Mutational analysis of a minibinder against a Pseudomonas YafO family toxin

The binder covered a surface of helices and loops, mixing acidic and hydrophobic side chains, on a Pseudomonas YafO family toxin from a type II toxin-antitoxin system. All structures and effects on binding were computed, and none was measured.

Target sequence: MVRIDVHPVFVDQFSSEDQDEVDLRESLIASFTRWIERGTHPDFGKDVTYRDPEGSVVPESGLRHVHITPALGADEEQCRKWEKYRTSNTHLVYVRADTGPHLLLYYFEHDAHRQARADQYRWLKALGRAADQWLKENKLYPCLREEVA

Starting sequence of the 93-residue minibinder: RATLRLRQVAPSDATGRYRLSVRIPGMILIARLKERDSPAAAREYLLRIVDAIADRLREAQRRAGNPNIRARIKLFDVDRNDRLVDVGTLTVD

Predicted starting complex, target first:
């Protein structure tokens, strides 16, 4: 059985008083869990580490993102990139520990590349610090291997 | 081939931002309208993307082997505490 922790930052992106927000949150968690357990999911694509800023907590914490199916209303170019390359601007941010546990940390619904870089990576660094704290609190080490799909 | 059935539940004279919620069993879908529009303008936007919704619905039906899966559609007024404006369903042949 695979261990998946869900960080409060992820949970807080979804209003608990709006059932559609709750349903989306639960669908993302369930789909992420299936993706980790099975190694594939039809709505999941390219899975990469964050490399920038180099030397920062971002790559050092093992922070990663996986591309998921584009949000509804994506233009034809975005849909073609998804069909051909399994890349999108809709990302799940997570951490893989070397001994198997995973942390689901954040959801970028739109413009994920721009949002990750915004304000000199300020938010991405904050996510990296949250990942590092989770690793330390659980006595875990990041899996830093780049996987080839 | 796609049939959209909507029930309007709120007046069309309001302005603001509107969030579109589309639910299809087996698919990860949600969208938000970021423009300040009337409910009528938000409904027009929905009609412009109905083919995209239908494509996702056909894929969900194929994945599940269930041609009776439907898309459930809700439109909310974001500026008034996500008050429901419309509800509908989309079916495909």
């Amino acid at each position: 059985m695979v261990r998946i922790d869900v960080h409060p930052v992820f949970v807080d992106q979804f209003s608990s008083e709006d059932q559609d927000e709750v349903d989306l949150r639960e669908s993302l968690i369930a789909s992420f869990t299936r993706w980790i357990e099975r190694g594939t999911h039809p709505d999941f694509g390219k899975d990469v580490t964050y490399r920038d800023p180099e030397g920062s907590v971002v790559p050092e914490s093992g922070l990663r993102h996986v591309h998921i199916t584009p949000a509804l209303g994506a233009d034809e170019e975005q849909c073609r990139k998804w069909e051909k390359y399994r890349t999108s601007n809709t990302h799940l941010v997570y951490v893989r520990a070397d001994t198997g546990p995973h942390l689901l940390l954040y959801y970028f619904e739109h413009d994920a590349h721009r949002q990750a870089r915004a304000d000199q990576y300020r938010w991405l660094k904050a996510l990296g610090r949250a990942a590092d704290q989770w690793l330390k609190e659980n006595k875990l080490y990041p899996c830093l291997r780049e996987e080839v799909a | 081939r796609a049939t959209l059935r909507l029930r309007q539940v709120a007046p069309s004279d309001a302005t603001g931002r509107y969030r579109l919620s589309v639910r299809i069993p087996g698919m990860i879908l949600i969208a938000r309208l970021k423009e300040r529009d009337s409910p009528a303008a938000a409904r027009e936007y929905l009609l412009r993307i109905v083919d995209a919704i239908a494509d996702r619905l056909r894929e969900a039906q194929r994945r599940a082997g269930n041609p009776n899966i439907r898309a459930r559609i809700k439109l909310f007024d974001v500026d008034r505490n996500d008050r429901l404006v419309d509800v509908g369903t989309l079916t495909v042949d």

At the start, binder strands faced the target's D18 and D20, a binder loop lay across its L28, S31 and E109, and the binder's first helix reached its P42, D43 and L72. Each mutant was built on the best design so far, called the template, and compared with it. All mutations were in the binder.

The first mutant carried R to H at position 19, A to I at 31, K to T at 74 and F to Y at 76. With these introduced, predicted affinity fell. The strand residues R19 and K74 had formed salt bridges with target D18 and D20, respectively, while A31 had rested on target L72 and F76 had grazed D20. No reliable complex emerged. Lost positive charge was a plausible cause, although the mutations could not be separated.

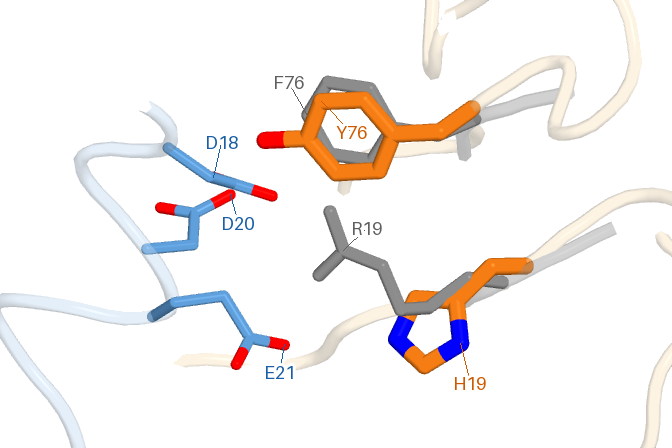
R to H at 19 and F to Y at 76, overlaid on the template's pose near target D18, D20 and E21, with old side chains gray, new ones orange and target residues blue. Throughout, dashed lines are the polar contacts of just the one model drawn; only those that persist from model to model count as bonds in the text.

Combining L to F at position 20, V to I at 22, R to N at 23 and L to F at 29 made predicted binding weaker. Binder V22 and L29 had both leaned on target L72, R23 had brushed target D20 and D23, and L20 had no lasting contact. The mutant's placement was uncertain, perhaps because larger side chains crowded the target's leucine.

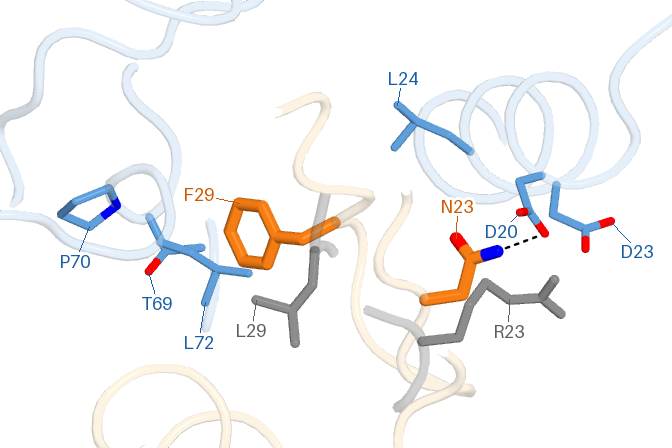
R to N at 23 and L to F at 29, with target D20, D23 and L72.

In the event of I to G at position 28, affinity was expected to decrease. This loop isoleucine had sat against target L28 and S31, and the glycine mutant found no dependable pose. Removing the side chain probably cost nonpolar contact and loosened the loop.

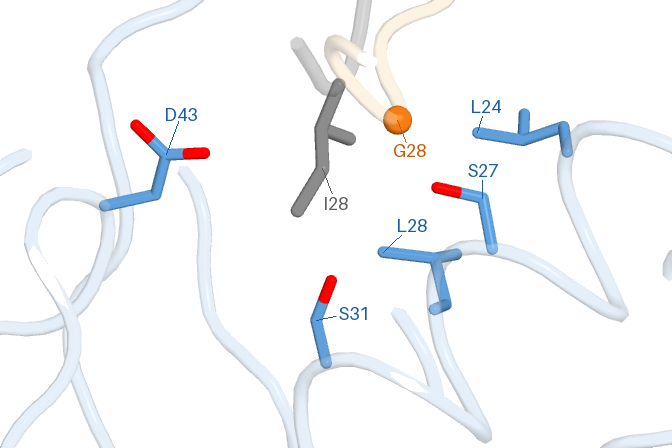
I to G at 28, with target L28 and S31.

Modeled next was M to H at position 27, which appeared to impair binding. The loop methionine had only skimmed target S27 and D43, so its contacts did not explain why the complex became uncertain.

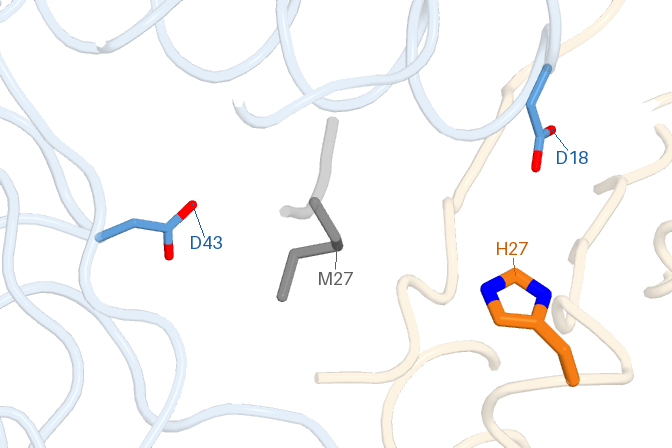
M to H at 27, overlaid on the template's pose near target D18 and D43.

Our model estimated that I to R at position 30 boosted binding. The loop isoleucine had lain against target E109 without complementing its charge. Arginine formed salt bridges with target E21 and E109 and laid its chain along L24, which likely accounted for the gain. Binder G26 also gained a backbone hydrogen bond to target D23, and I28 added contacts with S27 and D43, while binder R56 lost its bond to the target's P70 backbone. This mutant became the template.

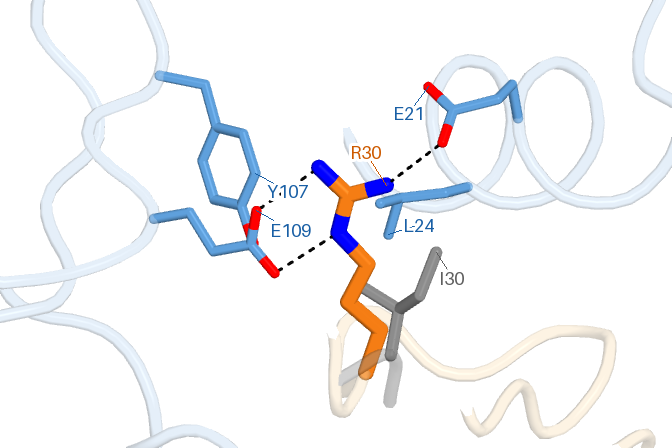
I to R at 30, with target E21, L24 and E109.

With I to P at position 28 introduced, predicted affinity held roughly steady. Isoleucine had touched target S27, L28, D43, F44 and I68, whereas proline met L28, S31 and D43. Its rigid, nonpolar ring apparently served about as well, but the template was not replaced.

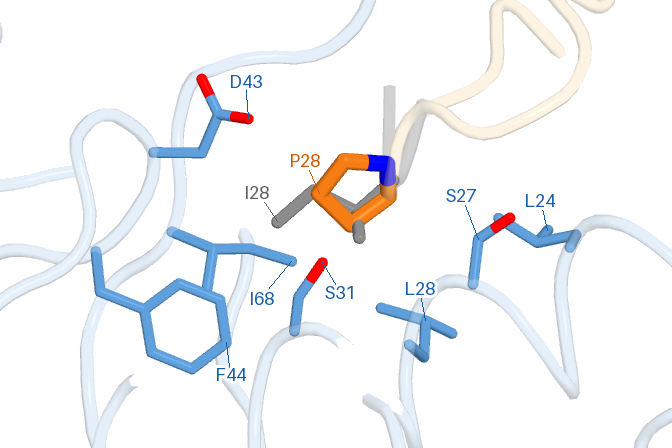
I to P at 28, with target L28, S31, D43, F44 and I68.

Together, R to H at position 23, R to G at 30, Y to F at 45 and I to L at 53 made predicted binding much weaker. Binder R23 had paired with target D23 and hydrogen-bonded to S27, and R30 had bridged the target's glutamates. In the helix, Y45 had bonded to the target's G73 backbone and I53 had touched L72. The mutant lacked both arginines and the tyrosine hydroxyl and could not be placed reliably, but no single loss could be blamed.

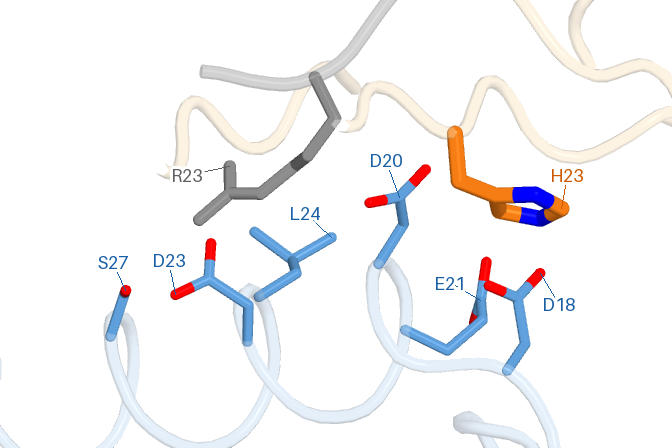
R to H at 23, overlaid on the template's pose near target D20, D23 and S27.

With I to R at position 28, affinity was expected to decrease sharply. No trustworthy pose remained. Although target D43 was nearby, a long, charged side chain probably fitted poorly against the hydrophobic L28, F44 and I68.

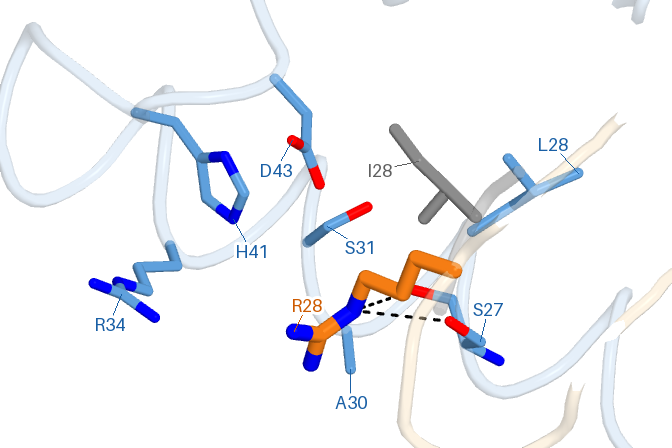
I to R at 28, with target L28, S31, R34 and D43.

The next modeled mutant combined I to F at position 24, R to D at 30, R to N at 72 and K to Q at 74, and appeared to impair binding severely. Binder I24 had scarcely reached target D23, but R30, R72 and K74 had all formed salt bridges, the latter two with target D20 and K74 also with D18. Removing these charges and placing aspartate beside target E21 and E109 plausibly explained the lack of a well-defined complex.

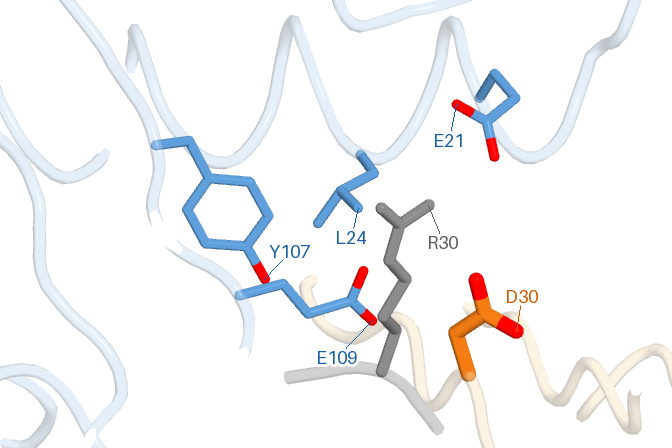
R to D at 30, overlaid on the template's pose near target E21 and E109.

Our model estimated that A to L at position 31 greatly diminished binding. The loop alanine had fitted against target L72, and leucine left the pose unresolved. The site may have had too little room for a larger side chain.

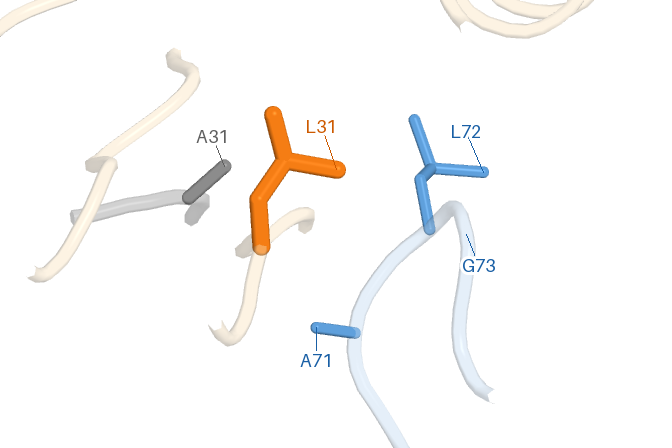
A to L at 31, with target A71, L72 and G73.

With I to P at position 28, R to G at 30, A to N at 52 and K to R at 74 introduced, predicted affinity rose substantially. Proline again met target L28, S31 and D43. Glycine gave up the arginine's salt bridges but formed a backbone hydrogen bond to target Y107. The backbones of binder A31 and R32 now bonded to target E109, and the R32 side chain reached the target's Q13 backbone. Binder R74 kept the bridges to target D18 and D20 and lay closely against D20, while N52 remained marginal near target L72. Binder G26 lost its bond to target D23, and A31 left target L72.

Proline and glycine may have reshaped the loop so that its backbone could engage the target. However, proline alone had been neutral and glycine had appeared in a much weaker mutant, so the gain could be credited only to the combination. All four mutations were carried forward in the new template.

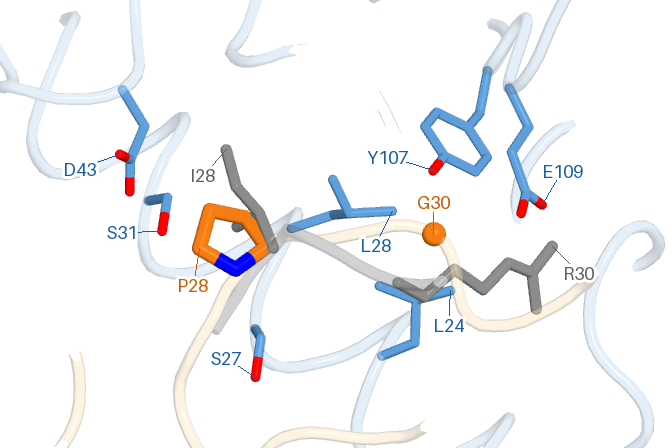
I to P at 28 and R to G at 30, with target L28, S31, Y107 and E109.

Changing G to A at position 26 made predicted binding much weaker. The glycine had only grazed target D23 and S27, so contacts did not account for the loss of a reliable pose. The loop may have needed a backbone conformation that alanine disfavors.

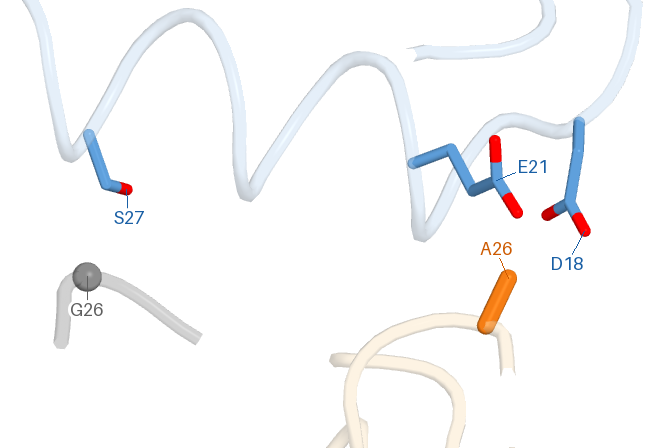
G to A at 26, overlaid on the template's pose near target D18, E21 and S27.

In the event of R to Q at position 74, a large decrease in affinity was expected. Neutral glutamine could not reproduce the salt bridges with target D18 and D20, and the binder's placement became doubtful. This single mutation suggested that positive charge mattered here, consistent with the earlier threonine and glutamine mutants.

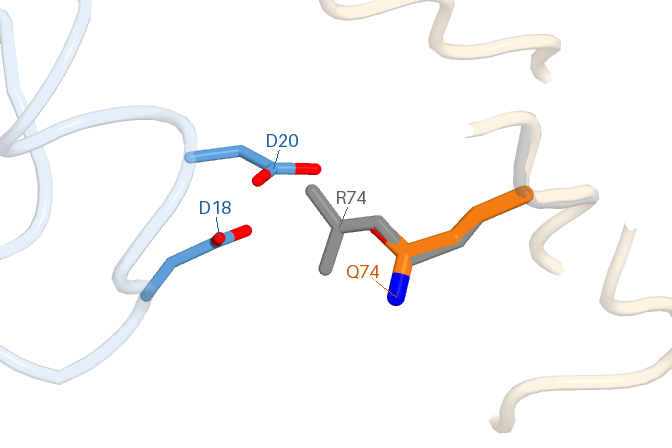
R to Q at 74, overlaid on the template's pose near target D18 and D20.

Also modeled was M to Y at position 27 with P to H at 28, G to Y at 30 and R to T at 72, which appeared to impair binding heavily. Binder M27 had been peripheral, but P28 had rested on target L28, G30 had bonded to Y107, and R72 had paired with D20. No convincing complex formed, possibly owing to aromatic bulk in the loop, the lost charge, or both.

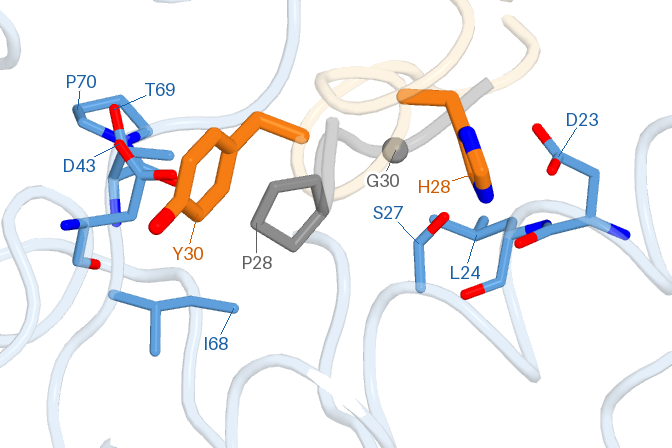
P to H at 28 and G to Y at 30, overlaid on the template's pose near target L24, S27, D43 and I68.

Our model estimated that V to W at position 22, R to A at 63, R to Y at 74 and F to H at 76 together strongly diminished binding. Binder V22 had touched target L72, R63 had lain on P42 and paired with D43, and F76 had brushed D18. The pose was again indeterminate. Losing the charge of binder R74 might have sufficed, leaving the other effects unknown.

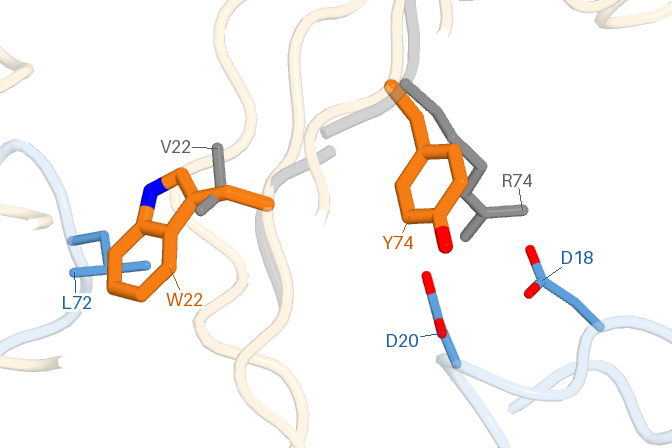
R to Y at 74 and V to W at 22, overlaid on the template's pose near target D18, D20 and L72.

With R to Y at position 32 introduced, predicted affinity fell steeply. The arginine had formed a salt bridge with target E109, backbone hydrogen bonds to E109 and H110, and a bond to the Q13 backbone. Tyrosine merely rested on E109. Binder G30 also lost its bond to target Y107, and R23 its bond to S27. New contacts from binder A31, N52 and I53 to target L72 evidently did not compensate, suggesting that R32 anchored the loop.

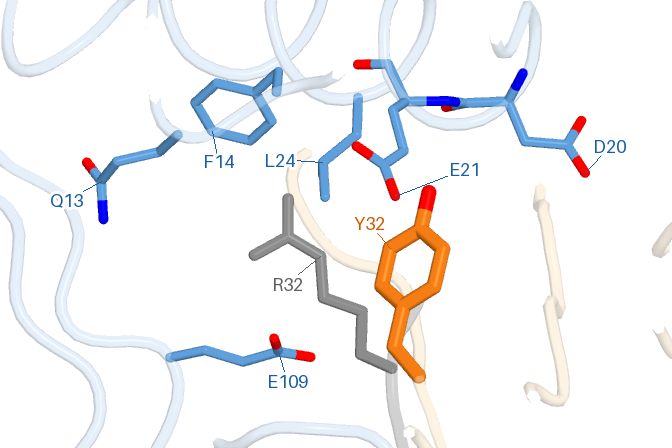
R to Y at 32, with target Q13, E21 and E109.

The best design overall was the template carrying P28, G30, N52 and R74. Its modeled interface was confident, and it was predicted to bind far better than the start.

Final sequence: RATLRLRQVAPSDATGRYRLSVRIPGMPLGARLKERDSPAAAREYLLRIVDNIADRLREAQRRAGNPNIRARIRLFDVDRNDRLVDVGTLTVD

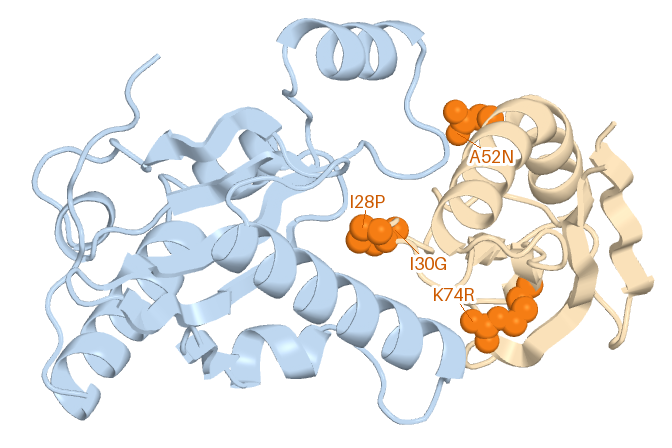
The final complex, with the target pale blue, the binder pale orange and side chains differing from the start as orange spheres.

The predictions favored a positively charged binder face with a closely fitted loop. Single mutations supported a basic side chain at position 74, facing target D18 and D20, and arginine at 32, facing E109. Binder R23, R72 and R63 paired with target D23, D20 and D43, although none was tested alone. In the loop, the predictions favored glycine at 26, nonpolar proline or isoleucine at 28, and small alanine at 31. Position 30 served either as an arginine bridging target glutamates or, in the best combination, as a glycine bonding through its backbone to target Y107. Binder V22, L33 and R56 covered target L72. The changes to avoid were removing the charge at 74 or 32, placing glycine or arginine at 28, enlarging 26 or 31, and putting histidine at 27.